Designing an antibody Fv against a cold shock domain-containing protein

Target, from the Terrabacteria group: MAAAIDDGKITKIKGSDRQTGTVLWYSSARGFGFITSQSGPDVFVHRRAIVDGSILQEGQIVDYVEVAGQKGPQADEVRVRTP

Starting Fv, numbered sequentially along each chain: VH: QVQLQQSGPELVRPGASVKMSCKASGYILTLYYMHWVKQRPGQALEWIGMIYALNGKITLNQKFRGKATLNVDKSSNTAYMQLSSLTSEDSAVYYCARWSPQSAYWGQGTTLTVSS VL: DIQMTQSPASLSASVGETVTITCRASENIDDNLTWYQQKQGKSPQLLVYNAANLAEGVPSRFSGSGSGTQFSLKINSLQPEDFGGYFCQHHFGGQATFGGGTKLEVK

Predicted structure:
């Protein structure tokens, strides 16, 4: 079934490299916030992308995979980084 | 332990500029915001802005655009703020601060007196 | 810009009394409100983060409540060390603004 393997959506996420950033702000009530990236625009984070069960807080250091979204960069596989 | 040590008091004339420092110890500045706050005697705290130490990205309160310039020297783990075109309204205590989850670290403050 | 209105500006109370200080935000800030205590001549000390969470080491007689635009700090059974200044702060949307402060003085 070559078409299922080659459906053109195999690599929607180019980078599998994890990025490190700092939570700019997060609203637990609304379930989203933003992460300051090291070199680009702020990165949107939705609660669904937080995989370690954390509730993000301003100033927390996180790592994540950056993915392209229609309205700008988004974070996926977000984890709070323990020093 | 985390500490923010600020530079000593400044006495300057109107129209001058001043540069004050905030040296961090107990952590590396890189992935943290450094905030700056003004407090005139007997008055409320006033947020000046913040700088992300890794890339130098600055967010300023509109009131301080053209007044405050923020910088970081990563090699010395020190944040700086410069205030320009000083007037008597700039006489205040200035704090640096790092706001972390569940805690807040503040410097001891730098007193600036602008006097003719 | 989001403005913070804190009341009262000053408050006199006796040891053992219960007091409440309020902050109102000009826009919805969810739970992104912080309370500080500031003694004269000293740096601010964190009391409450995210509207209702006590910072480490803060006595349980302090409590924060509220969300959206209306917030309160309550101090039950005042102790001598509780007299001083109190400020609220929002830090929503990558900005910060402080309330005007409350001076809590012994009656």

All structures here are models, and each verdict on whether binding improves, worsens or holds steady comes from computation rather than measurement.

Trial 1. Light-chain A96K is predicted to bind more tightly than the starting design. In CDR-L3, alanine makes no lasting contact, whereas the long, positive lysine forms a salt bridge with target E58, the likely source of the gain. Light-chain N28 and F92 also pick up contacts with target R30. This variant becomes the parent, the best design so far, on which further mutations are made.

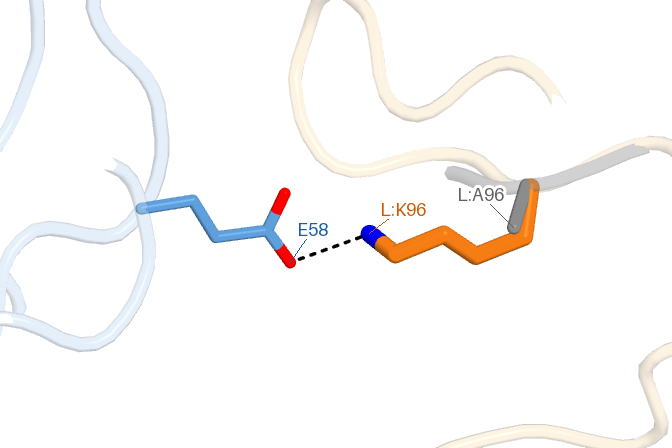
Light-chain A96K beside target E58, with the old side chain gray, the new one orange and the target blue. Throughout, dashed lines are the polar contacts of just the one model drawn; the discussion ignores those that don't recur across predictions.

Trial 2. Heavy-chain N55K and light-chain G93T together give tighter predicted binding. In CDR-H2, asparagine hydrogen-bonds to the backbone of target S37 and Q38, while the longer lysine reaches that of S37 and G40. In CDR-L3, threonine rests against target W25, which glycine only grazes. Elsewhere, heavy-chain W99 and Q102 gain contacts with target E58 and Q57 respectively, while light-chain H91 loses its hydrogen bond to E58. Neither mutation can be credited alone, and both enter the parent.

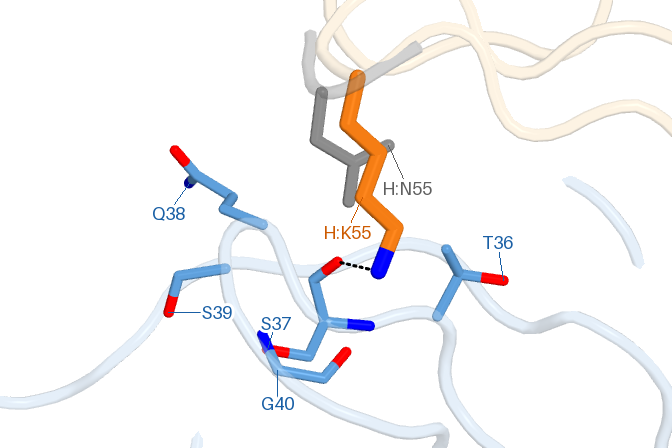
Heavy-chain N55K with target residues T36 through G40.

Trial 3. Light-chain T93R is predicted to bind far more weakly. Threonine lies against target W25, but with arginine the model finds no reliable placement for the antibody. Arginine can stack on tryptophan, yet this site may lack room for so long a charged side chain. T93 stays.

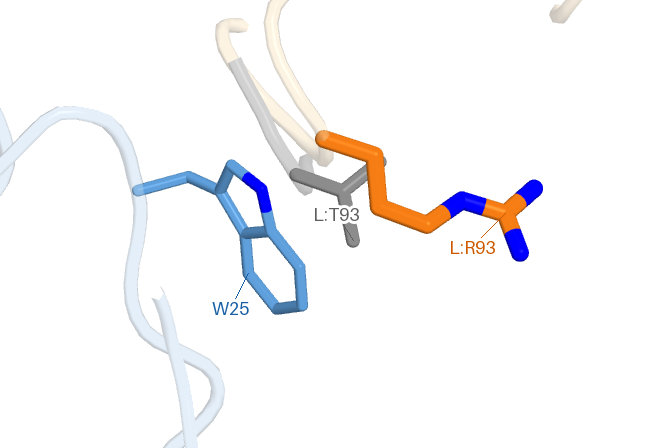
Light-chain T93R beside target W25.

Trial 4. With light-chain G94F, predicted binding is much weaker. This CDR-L3 glycine lightly brushes target L24, W25 and E58, and the variant has no dependable modelled complex. A phenyl ring may crowd the site, or the loop may need backbone angles that favor glycine. The parent is unchanged.

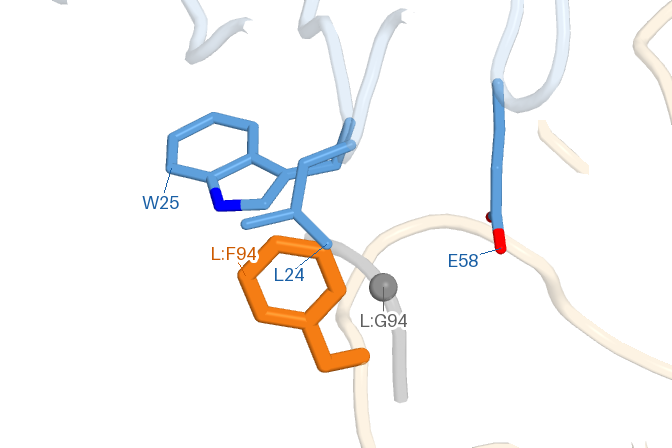
Light-chain G94F, overlaid on the parent's pose, with target L24, W25 and E58.

Trial 5. Heavy-chain L31V plus light-chain D30H is expected to bind far more weakly. In CDR-H1, L31 contacts target Q38 and I61 and hydrogen-bonds through its backbone to T22. In CDR-L1, D30 hydrogen-bonds to target S27 and touches A29. The variant cannot be placed with confidence. Valine's shorter reach or the loss of the carboxylate could be responsible, and neither mutation is kept.

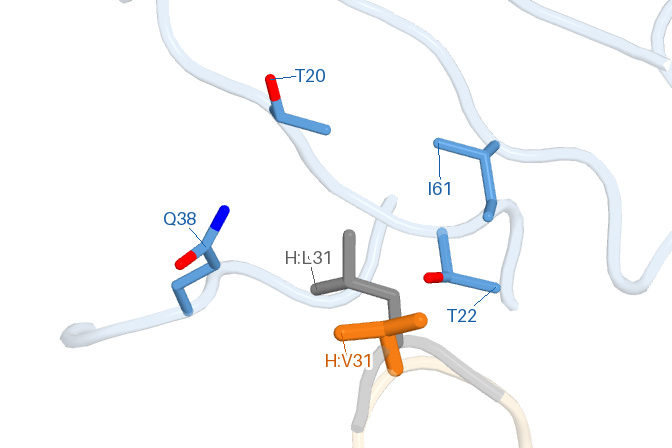
Heavy-chain L31V, overlaid on the parent's pose, with target T20, T22, Q38 and I61.

Trial 6. Heavy-chain L54A leaves predicted binding about the same. Alanine in this CDR-H2 position still touches target Q38, as leucine does, and heavy-chain K55 now leans on Q38 too. Leucine's extra bulk appears dispensable, but with no clear gain the parent retains it.

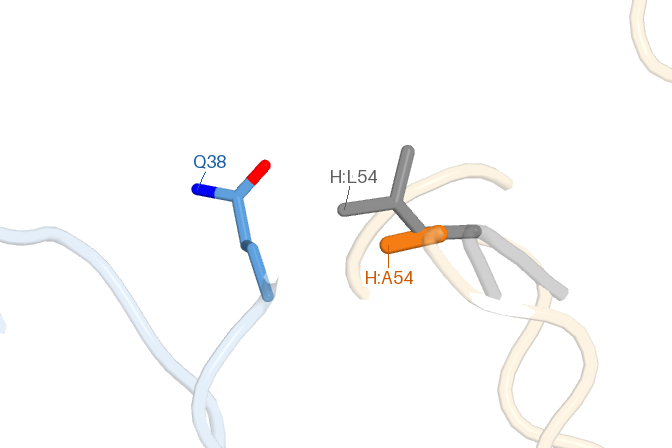
Heavy-chain L54A beside target Q38.

Trial 7. Light-chain N32D is predicted to bind much more weakly. Both side chains only skim target Y26 from CDR-L1, so the direct contact does not explain the drop. In CDR-H3, heavy-chain W99 and P101 lose contact with target E58, and Q102 with target Q57. The added negative charge may disturb the interface indirectly. N32 remains.

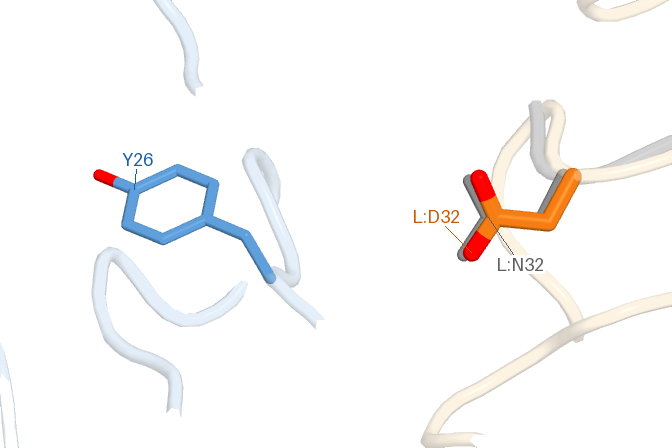
Light-chain N32D beside target Y26.

Trial 8. Combining heavy-chain Y32I with light-chain G94D makes predicted binding far weaker. The CDR-H1 tyrosine lies against target I61, a contact isoleucine fails to hold. Aspartate presses against target L24, which glycine only brushes, putting a charge beside a hydrophobic side chain and possibly near target E58. Either mutation could be costly, despite new hydrogen bonds elsewhere, and both are dropped.

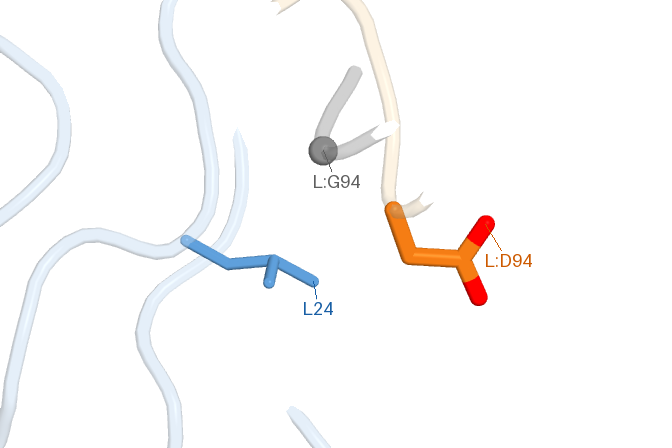
Light-chain G94D beside target L24, with the parent overlaid on the variant's pose.

Trial 9. Heavy-chain Y52S is predicted to bind far more weakly. This CDR-H2 tyrosine covers target T22 and T36 and hydrogen-bonds to T22; with serine, no credible complex emerges. Serine keeps a hydroxyl but probably lacks the reach and flat surface that these strand residues call for. Y52 stays.

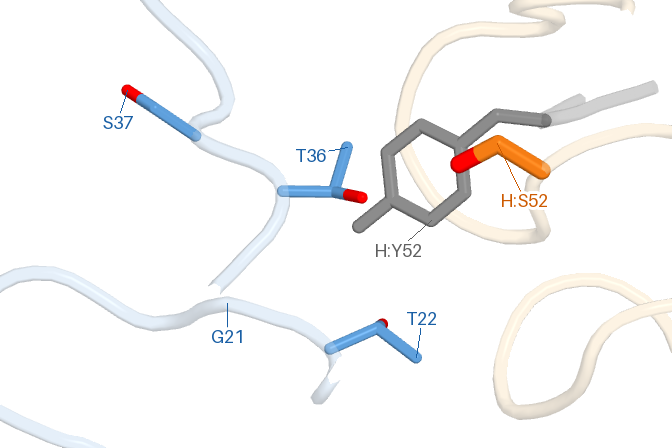
Heavy-chain Y52S with target G21, T22, T36 and S37.

Trial 10. Heavy-chain K55S and W99L, made together, weaken predicted binding. Serine gives up lysine's hydrogen bonds to the backbone of target S37 and G40 and only grazes Q38. Leucine scarcely meets target E58, against which tryptophan rests. Both replacements seem too short to preserve the contacts, though their effects cannot be separated. Neither is carried forward.

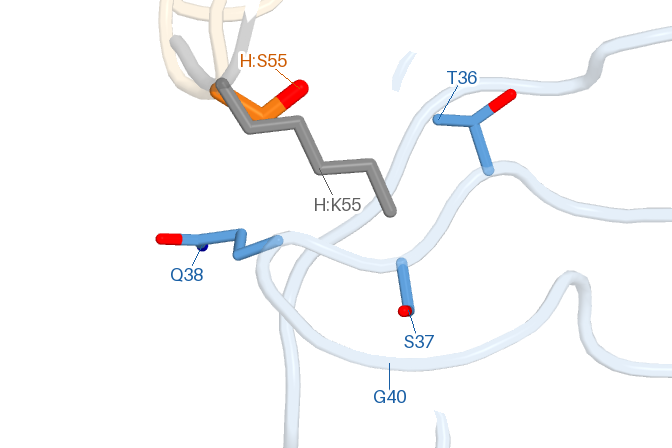
Heavy-chain K55S with target T36, S37, Q38 and G40.

Trial 11. Heavy-chain Q102N is expected to bind more weakly. Glutamine in CDR-H3 lies against target Q57, while asparagine, one methylene shorter, holds no stable contact. Heavy-chain W99 and P101 also lose target E58, and P101 gains target Q60, suggesting that the loop shifts. The parent keeps Q102.

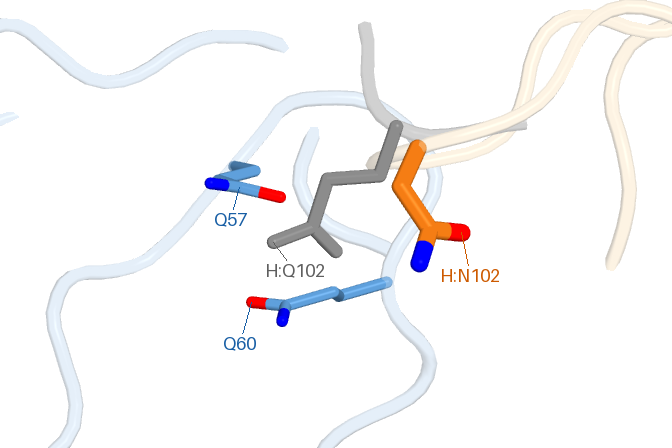
Heavy-chain Q102N with target Q57 and Q60.

Trial 12. For heavy-chain K57D, the prediction is much weaker binding. The CDR-H2 lysine forms a salt bridge with target D42, and the variant yields no trustworthy pose. Reversing the charge probably turns attraction into repulsion, so K57 stays.

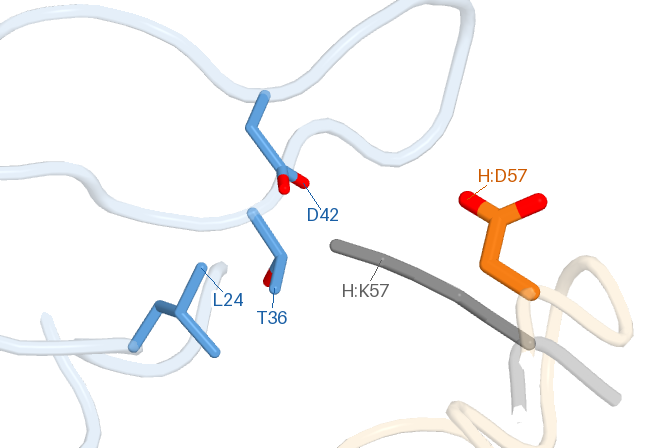
Heavy-chain K57D with target L24, T36 and D42.

Trial 13. Light-chain F92S is predicted to bind far more weakly. The CDR-L3 phenylalanine rests on target R30, whereas serine merely brushes target W25. An aromatic face suits arginine's flat, positive end, and its removal plausibly explains the drop. Heavy-chain contacts around target Q57 and E58 also rearrange. The mutation is discarded.

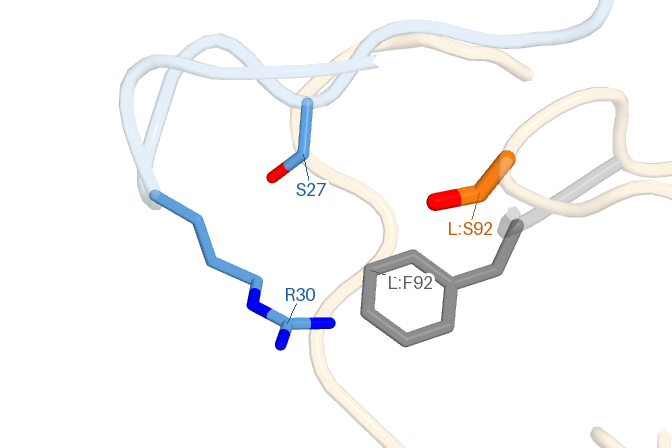
Light-chain F92S with target S27 and R30.

Trial 14. Heavy-chain L31F is predicted to bind about as tightly as the parent. Phenylalanine preserves leucine's contacts with target Q38 and I61 and the backbone hydrogen bond to T22, and additionally reaches T20. The site seems to accept a larger hydrophobic group without rewarding it, and L31 remains.

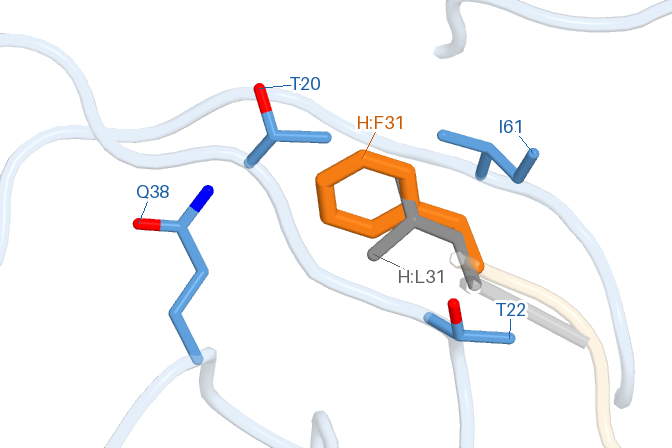
Heavy-chain L31F with target T20, T22, Q38 and I61.

Trial 15. Heavy-chain W99M with light-chain G94S gives far weaker predicted binding. In the parent, tryptophan meets target E58 and glycine sits lightly against target L24, W25 and E58; the variant has no reliable pose. Every replacement of light-chain G94 so far fares badly, hinting that even serine is unwelcome, but the lost tryptophan could also be the cause. Neither mutation is kept.

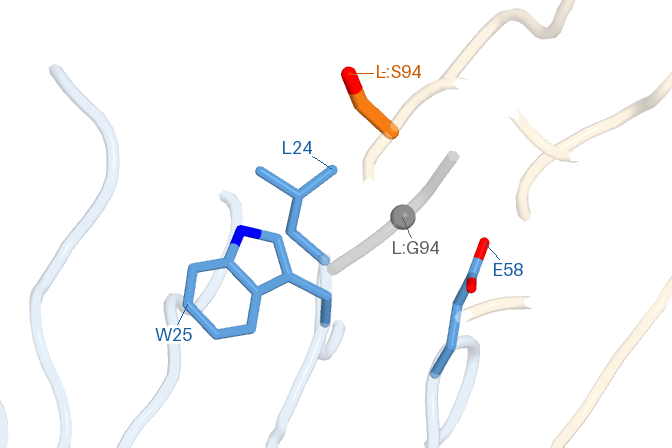
Light-chain G94S, overlaid on the parent's pose, with target L24, W25 and E58.

Trial 16. Heavy-chain P101G is predicted to bind more tightly. Proline lies against target Q57 and E58, while glycine makes a backbone-to-backbone hydrogen bond with E58. Glycine has the amide hydrogen that proline lacks, and its flexibility probably lets CDR-H3 resettle. Heavy-chain S100 now touches target G59, Q102 trades target Q57 for a backbone hydrogen bond with target P83, and light-chain D31 hydrogen-bonds to target S28. Heavy-chain W99 loses target E58, so that contact appears dispensable here. The mutation is kept.

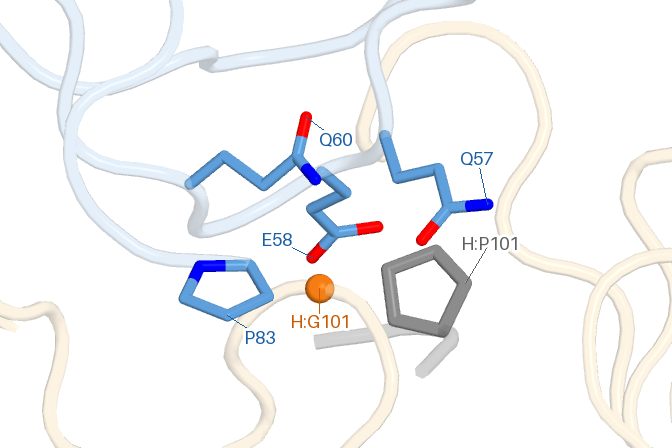
Heavy-chain P101G with target Q57, E58, Q60 and P83, with the parent overlaid on the variant's pose.

The best design overall carries heavy-chain N55K and P101G and light-chain G93T and A96K. It is predicted to bind far more tightly than the starting Fv, with a confidently modelled interface.

Final sequence: VH: QVQLQQSGPELVRPGASVKMSCKASGYILTLYYMHWVKQRPGQALEWIGMIYALKGKITLNQKFRGKATLNVDKSSNTAYMQLSSLTSEDSAVYYCARWSGQSAYWGQGTTLTVSS VL: DIQMTQSPASLSASVGETVTITCRASENIDDNLTWYQQKQGKSPQLLVYNAANLAEGVPSRFSGSGSGTQFSLKINSLQPEDFGGYFCQHHFTGQKTFGGGTKLEVK

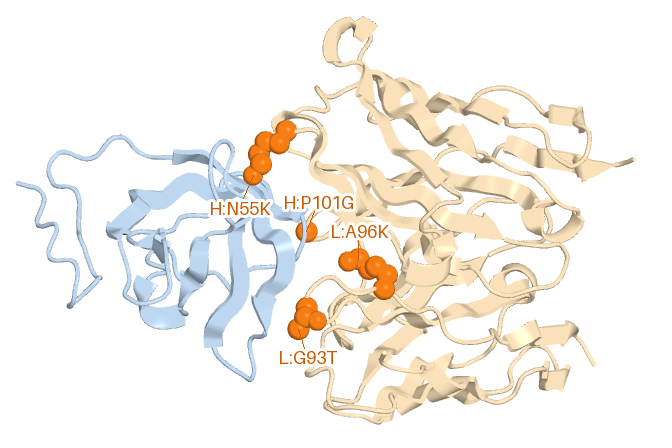
The whole final complex, with the target pale blue, the binder pale orange and side chains that differ from the start shown as orange spheres.

The predictions favor a binder that meets the target's acidic residues with positive charges: light-chain K96 for E58 and heavy-chain K57 for D42. Target E58 also takes hydrogen bonds from light-chain H91 and from the backbone of a flexible heavy-chain G101.

The target's strand surface at T22, L24, T36 and I61 is covered by heavy-chain Y32, Y33 and Y52, though only Y52 is tested alone. Heavy-chain position 31 accepts leucine or phenylalanine, and position 54 leucine or alanine. Longer polar side chains appear preferred at heavy-chain 55, facing the target's S37 to G40 loop, and at heavy-chain 102.

Around target W25 to R30, the models favor an aromatic at light-chain 92, a compact threonine at 93 and glycine at 94, with light-chain D30 and D31 supplying polar contacts. They argue against acids at heavy-chain 57 or light-chain 32, bulky side chains at light-chain 93 or 94, and trimming heavy-chain Y52 or light-chain F92 to serine.